The surface covered by this nanobody consisted of a helical face, with a hydrophobic patch set among charged side chains, and an exposed strand edge running alongside it. It belonged to a RelE/ParE family toxin of a type II toxin-antitoxin system from Euryarchaeota. All structures and outcomes here were computed rather than measured, each effect reflecting how favorably a modelled interface was rated.

The target sequence was: MSYRVKVHRRVEKFLKTIPKKEKERIKVLILSLENPYEVPHVRVKGEKGVYRARVGKYRILYSVFEEEGLVLVLKVDKRERVYG

The starting nanobody was: EVQLVESGGGLVRAGGSLRLSCAASLRSPTLRPDVMGWFRQDPGKEREFVAAIDWSDGVTSYPDSVKGRFTISKDNARNAVYLQMNNLKPEDTAVYYCAVLVYIDESGTMELYWGQGTQVTVSS

The two are predicted to dock like this:
């Protein structure tokens, strides 16, 4: 069960701003998203077909479009730590 | 359009070596690799990450199961990657797939492409 994977340009822009080791780990996760349900993930509540995966301090948001056989990687951001 | 051509698979005895190759055919000058790598899969099992190399800075990544035995390298001029597999074990038996994340235009949008796979069989 394999999906086409597309990565939104904002993801590429964000990856340029983070350390090389963490960027590489995120890219490895993206390569794995051809099988999006085999990647450790949580479902985003209230959003059909939207999932979130985690790599260290970073969250990767992606949508799975079943009819199209497509995964769209929408955004990567860093978890905010308040008071820490 | 991107096509991946894999080669180098085959039958080898445990303890032996194989070298896999994967060349990306990029039909437009705006297409360029961002990261390339290898995955493997046995029938009925989940696909497993094996190795990746970042196209710009050459940073490599491996899981513990192959670290120290497998080495990924690249040839920028050929848009190709190679996987040197040493000290092969029966557990390394699988179909090995090449993958590439490719910039598809100047905006930074990328797409993932996969090869058809090459069989590696390691006999006891």
């Amino acid at each position: 069960m394999s999906y086409r994977v597309k990565v939104h340009r904002r993801v590429e822009k964000f990856l340029k701003t983070i350390p090389k080791k963490e960027k590489e780990r995120i890219k490895v996760l993206i390569l794995s998203l051809e099988n999006p349900y085999e990647v450790p993930h949580v479902r985003v509540k209230g959003e059909k077909g939207v999932y979130r995966a985690r790599v260290g301090k970073y969250r990767i948001l992606y949508s799975v479009f079943e009819e199209e056989g497509l995964v769209l990687v929408l955004k990567v951001d860093k978890r905010e730590r308040v008071y820490g | 359009e991107v096509q991946l051509v894999e080669s180098g698979g085959g039958l080898v005895r445990a303890g032996g070596s194989l070298r896999l190759s994967c060349a990306a055919s990029l039909r437009s000058p705006t297409l360029r690799p961002d990261v390339m790598g290898w995955f493997r899969q046995d029938p009925g099992k989940e696909r497993e990450f094996v190795a990746a190399i970042d196209w710009s800075d050459g940073v490599t990544s491996y899981p513990d199961s192959v670290k120290g035995r497998f080495t990924i390298s690249k040839d920028n001029a050929r848009n190709a990657v190679y996987l040197q597999m040493n000290n092969l074990k029966p557990e390394d038996t699988a179909v090995y797939y090449c993958a590439v994340l490719v910039y598809i235009d100047e905006s930074g949008t990328m797409e993932l492409y996969w090869g058809q796979g090459t069989q590696v069989t390691v006999s006891s």

Residues were numbered sequentially along each chain, without an antibody numbering scheme. At the outset, the binder's CDR3 paired its backbone with the target's strand at V5 and V7. CDR1, CDR2 and several framework residues covered the target's helical face, including the charged K20, E24 and K27 and the hydrophobic V28 and L31. This design served as the first lead, and each candidate was made from, and compared with, the current lead.

The first candidate, D57W in CDR2, ranked far worse. The aspartate had rested against the target's K20, and with tryptophan in its place the nanobody could no longer be positioned reliably. A small acidic group plausibly suited this lysine-bearing end of the helix better than a bulky aromatic ring did.

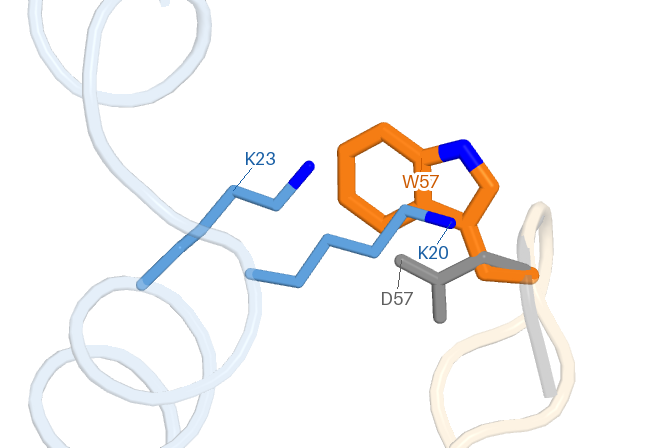
D57W is shown near the target's K20 and K23, with the variant laid onto the earlier design's pose, the old side chain gray, the new one orange and target residues blue. Only one of the repeated predictions is pictured each time, with dashes for its possible hydrogen bonds; a bond that most other predictions lack is treated as absent in the text.

D54R, also in CDR2, gave a far poorer predicted binder. D54 had formed a salt bridge with the target's K27 while lying close to the like-charged E24. Arginine might in principle have paired with that glutamate, but no dependable arrangement of the complex emerged. The likely lesson was that complementing the lysine mattered more than escaping the nearby acid.

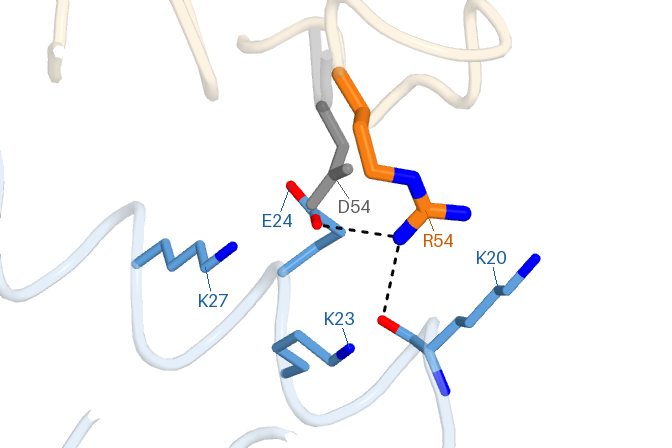
D54R is shown with the target's K20, K23, E24 and K27.

In CDR3, L101R ranked far below the current lead. The leucine had nestled against the target's V7 and I30, whereas the arginine variant had no convincing placement. Burying a charge against nonpolar side chains costs it its surrounding water and offers no partner in return, which may have been the difficulty here.

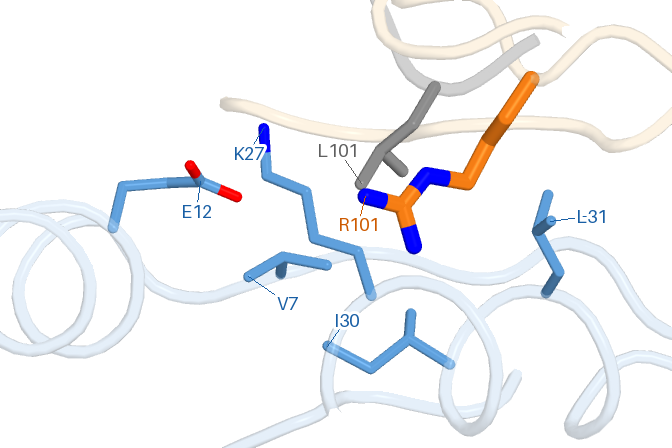
L101R is shown among the target's V7, E12, K27, I30 and L31.

The next candidate combined G108N and L112I in CDR3 and was a much poorer predicted binder. G108 had only grazed the target's V7, R9 and E12. L112 had made a backbone hydrogen bond to the target's V5 and had lain against both V5 and L31. The mutated complex was too uncertain for its contacts to be read, and this candidate alone could not show which mutation was responsible.

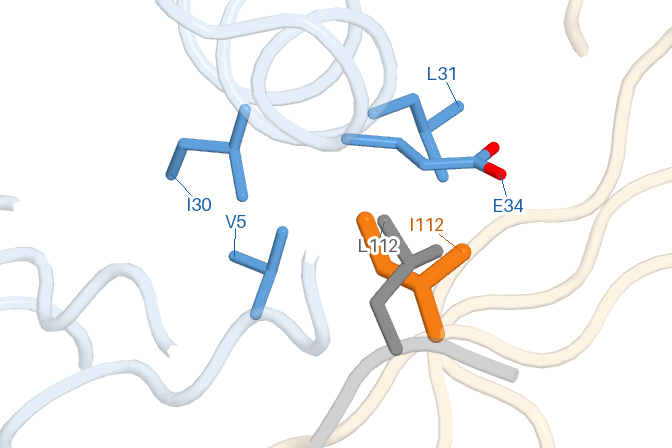
L112I is shown beside the target's V5, I30, L31 and E34.

D34N in CDR1 ranked far better and became the current lead. The aspartate had leaned on the target's K27 and formed a salt bridge with it, while the asparagine met the same lysine through a hydrogen bond. Those contacts did not by themselves explain so large a gain. One possibility was that, with the binder's D54 already supplying a countercharge, a neutral amide could satisfy the lysine at a lower cost in shed water than a second carboxylate.

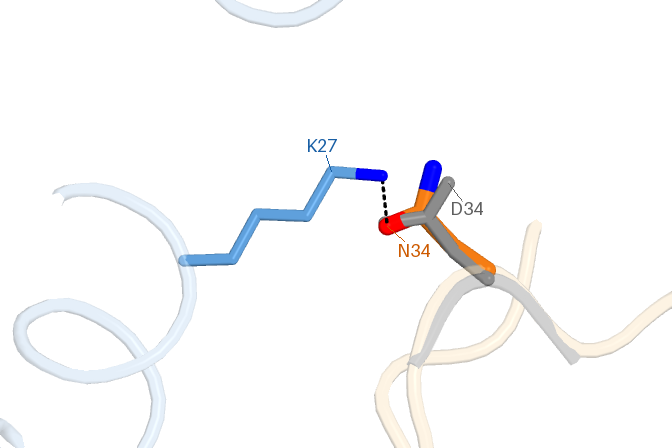
D34N is shown next to the target's K27.

With N34 carried forward, P29S in CDR1 left the ranking about where it was. Neither proline nor serine kept up any contact with the target. Exchanging a rigid residue for a more flexible, polar one apparently mattered little in this part of the loop, and the current lead kept its proline.

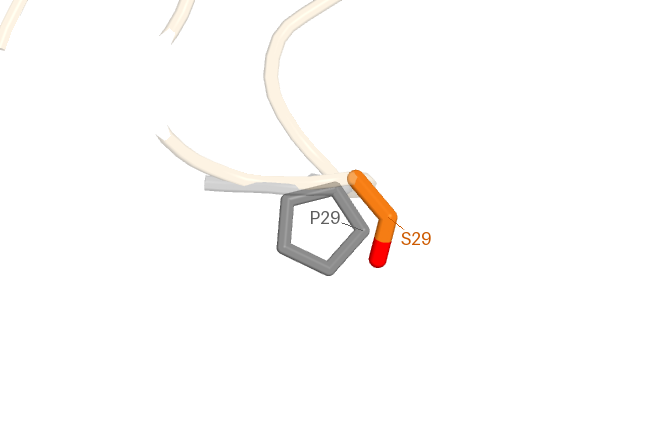
P29S is shown with no target residue close enough to be drawn.

Y103H and L112D, made together in CDR3, ranked about level with the current lead and were not kept. In that lead, Y103 lay against the target's E12 and hydrogen-bonded to it, and histidine preserved the contact without the bond. D112 retained the backbone pairing with the target's V5 and added a hydrogen bond to that residue's backbone. It gave up leucine's contact with the target's L31, which also lost touch with the binder's V35. Gains and losses may have cancelled, or both mutations may have been nearly neutral.

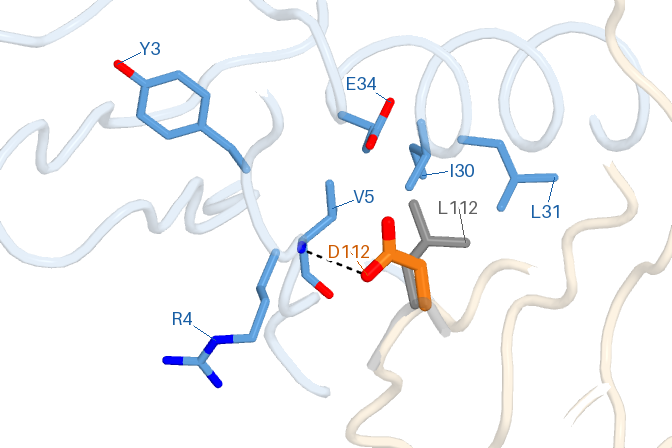
L112D is shown with the target's Y3, R4, V5, I30, L31 and E34.

Pairing L101Y with Y103R produced a far poorer predicted binder. Beforehand, L101 had touched the target's I30 and Y103 had bonded to its E12, but afterwards the nanobody had no trustworthy position. Tyrosine may have been too large for the leucine's space, or arginine may have been unwelcome near the target's R9. The two effects could not be separated.

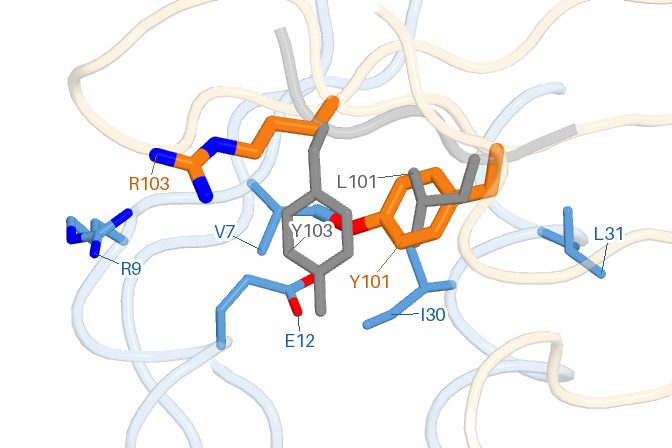
L101Y and Y103R are shown with the target's V7, R9, E12, I30 and L31.

G108Q ranked far worse than the current lead. Where glycine had merely brushed the target's V7, R9 and E12, glutamine settled against R9 and formed a backbone-to-backbone hydrogen bond with it. These added contacts did not account for the drop. Glycine can adopt backbone angles that other residues find costly, so the CDR3 loop may have depended on it, a reading that also fitted the earlier candidate containing G108N.

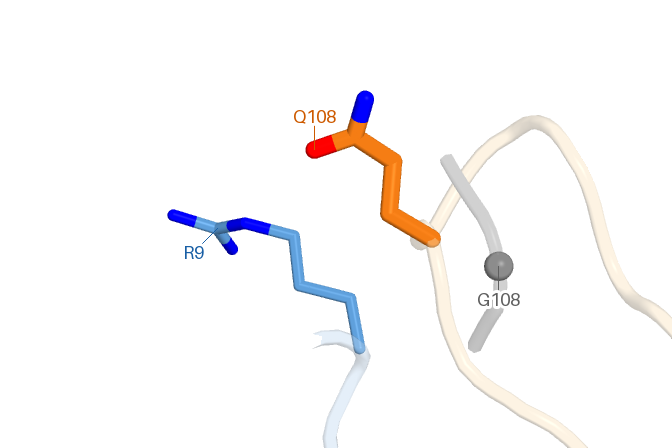
G108Q is shown beside the target's R9, with the old binder laid onto the new pose.

The CDR1 mutation V35R made the nanobody a much poorer predicted binder. Valine had sat against the target's K27 and L31, and with arginine no well-defined complex was found. A positive charge placed between a lysine and a leucine would probably have faced repulsion on one side and a nonpolar surface on the other.

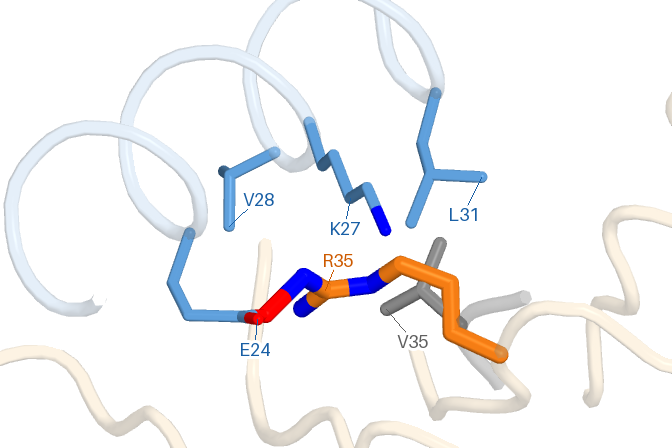
V35R is shown facing the target's E24, K27, V28 and L31.

A candidate carrying V35F in CDR1 and M110Q in CDR3 ranked better, and both mutations joined D34N in the current lead. Phenylalanine kept valine's contacts with the target's K27 and L31 and spread along the helix to E24 and V28. Glutamine preserved methionine's backbone bond and contact with the target's V7, and it hydrogen-bonded to the target's E12, which methionine had simply touched. The binder's L101 also reached the target's L31. Broader coverage of the helix and a polar partner for the glutamate were both plausible benefits, but neither mutation was tested alone.

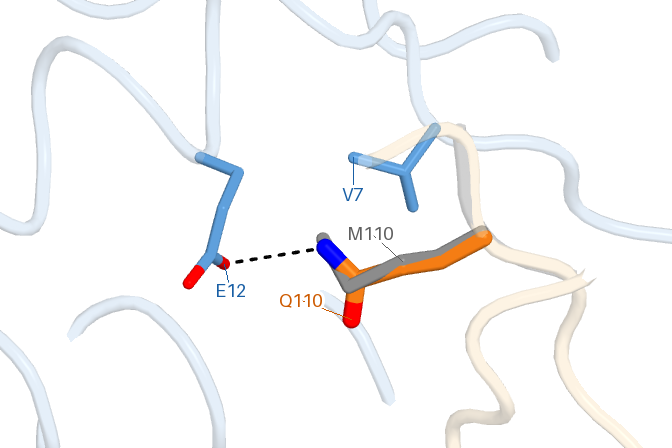
M110Q is shown with the target's V7 and E12.

Q110K ranked far worse than this new lead. Lysine held the same backbone bond and contact with the target's V7 and turned the hydrogen bond with E12 into a salt bridge. However, it also brought its positive charge close to the target's K27. That repulsion may have outweighed the new pairing, which would explain why neutral methionine and glutamine were both acceptable between these oppositely charged target residues.

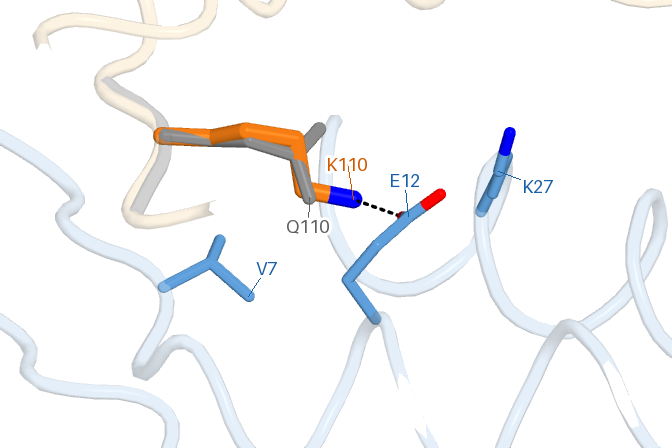
Q110K is shown with the target's V7, E12 and K27.

With L112F, the candidate was a far poorer predicted binder. Leucine had fitted against the target's V5 and L31 while its backbone bonded to V5, but the phenylalanine variant could not be placed with any assurance. A large, rigid ring may have crowded the junction of strand and helix and disturbed the backbone pairing.

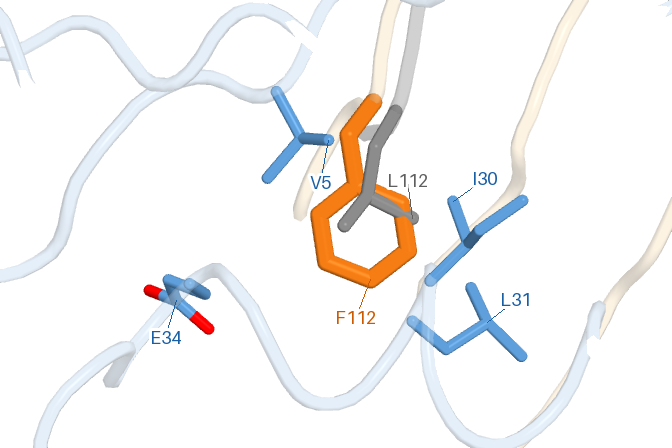
L112F is shown near the target's V5, I30, L31 and E34.

L112I, this time on its own, made no real difference to the ranking and was not adopted. Isoleucine kept leucine's interactions with the target's V5 and L31 and also reached I30, while the binder's L101 lost touch with both I30 and L31. The two binder side chains seemed to compete for the same patch. The result also pointed to G108N as the likelier cause of the earlier pair's fall, although the lead had changed in the meantime.

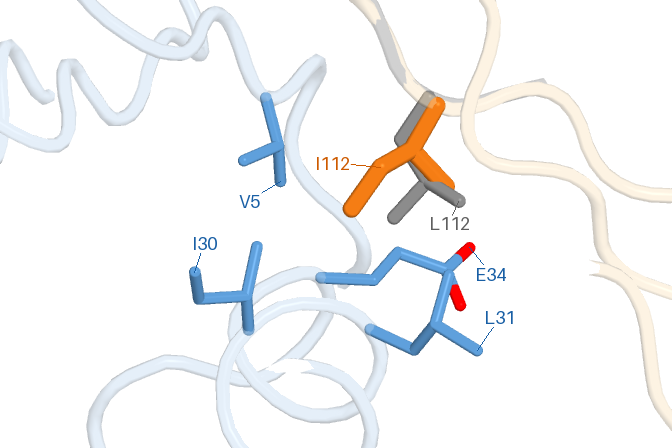
L112I is shown against the target's V5, I30, L31 and E34.

Y103W dropped the candidate far down the ranking. Tryptophan still lay against the target's E12 but lacked tyrosine's hydrogen bond to it. That loss was probably not the whole explanation, since histidine had also lacked the bond in a double mutant that held its rank. The greater bulk of tryptophan may have contributed.

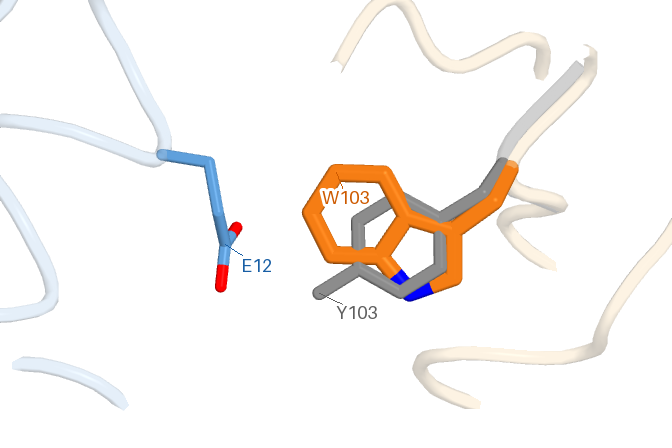
Y103W is shown next to the target's E12.

F35Y was a poorer predicted binder than the current lead. Tyrosine covered the target's E24, K27, V28 and L31 just as phenylalanine had, and it added a hydrogen bond to E24, so the contacts offered no obvious reason for the decline. Perhaps drawing the hydroxyl out of water and fitting it against the helix cost more than the bond returned.

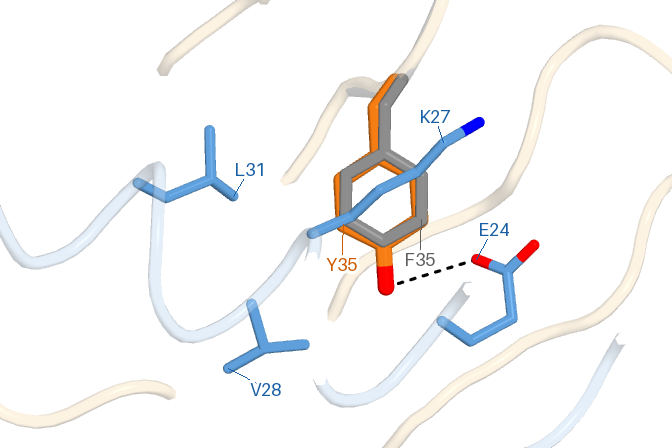
F35Y is shown over the target's E24, K27, V28 and L31.

L112A ranked better and was taken into the current lead. Alanine kept the backbone bond and contact with the target's V5 but no longer reached L31. Elsewhere, the binder's F39 gained contact with the target's V28, its A99 with the target's L31, and its L101 with the target's K27, while its W114 lost a hydrogen bond to the target's E34. Trimming the side chain appeared to let the surrounding surface settle closer to the helix. Limited room would also fit the tolerance of isoleucine and, within a pair, aspartate, as well as the steep fall with phenylalanine.

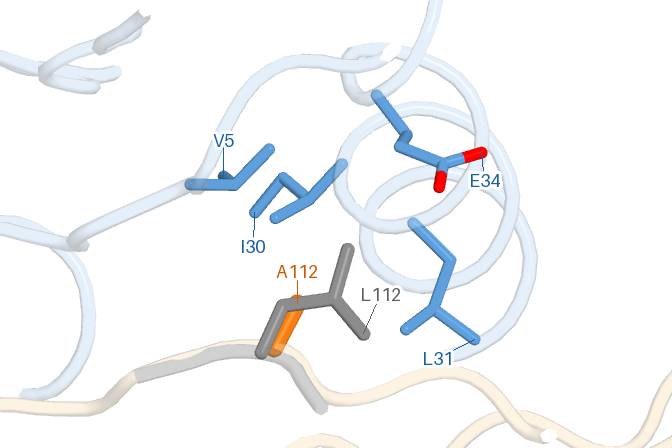
L112A is shown with the target's V5, I30, L31 and E34.

T60V in CDR2 ranked about the same as the current lead, which therefore kept its threonine. Both residues only skimmed the target's E24. The two side chains were similar in shape, and replacing a hydroxyl with a methyl group at the fringe of the interface seemed to matter little.

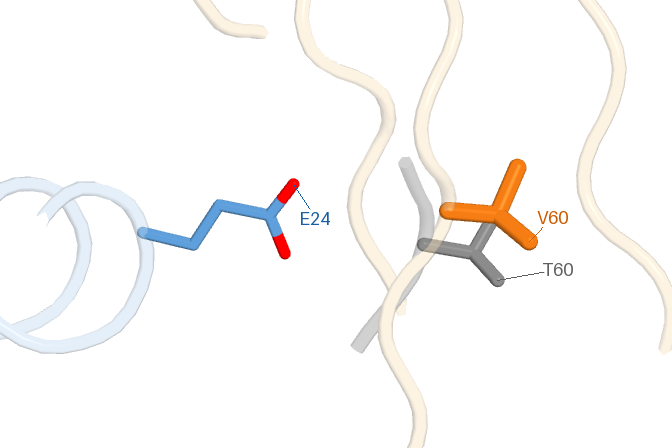
T60V is shown near the target's E24.

The best design overall carried D34N, V35F, M110Q and L112A. It ranked far better than the starting nanobody, and its interface was predicted with confidence.

Its sequence was: EVQLVESGGGLVRAGGSLRLSCAASLRSPTLRPNFMGWFRQDPGKEREFVAAIDWSDGVTSYPDSVKGRFTISKDNARNAVYLQMNNLKPEDTAVYYCAVLVYIDESGTQEAYWGQGTQVTVSS

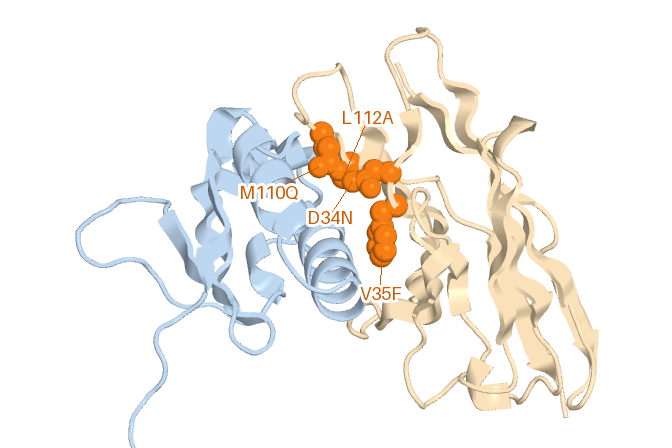
The whole final complex is shown with the target pale blue, the binder pale orange and the side chains that differ from the start as orange spheres.

On the target's helical face, the predictions favored nonpolar cover for V28, I30 and L31, supplied by the binder's F35, F39, F49, A99, L101 and W114. Phenylalanine was preferred to tyrosine at binder position 35, and arginine fared very badly at both 35 and 101. The target's K27 was best served by an acid at binder position 54 and a neutral amide at 34. At the margins, the binder's small, acidic D57 lay against the target's K20, and its R47 and E111 formed salt bridges with the target's E34 and K6 respectively, although those bridges were never tested by mutation.

Along the target's strand, the predictions favored backbone pairing from binder positions 110 and 112, with a neutral side chain such as glutamine at 110 and a small one, alanine, at 112. They also favored keeping the binder's glycine at 108 and its tyrosine at 103, beside the target's E12. The changes to avoid in the binder were tryptophan at 57 or 103, phenylalanine at 112, an added side chain at 108, and positive charge near the target's K27 or its hydrophobic patch.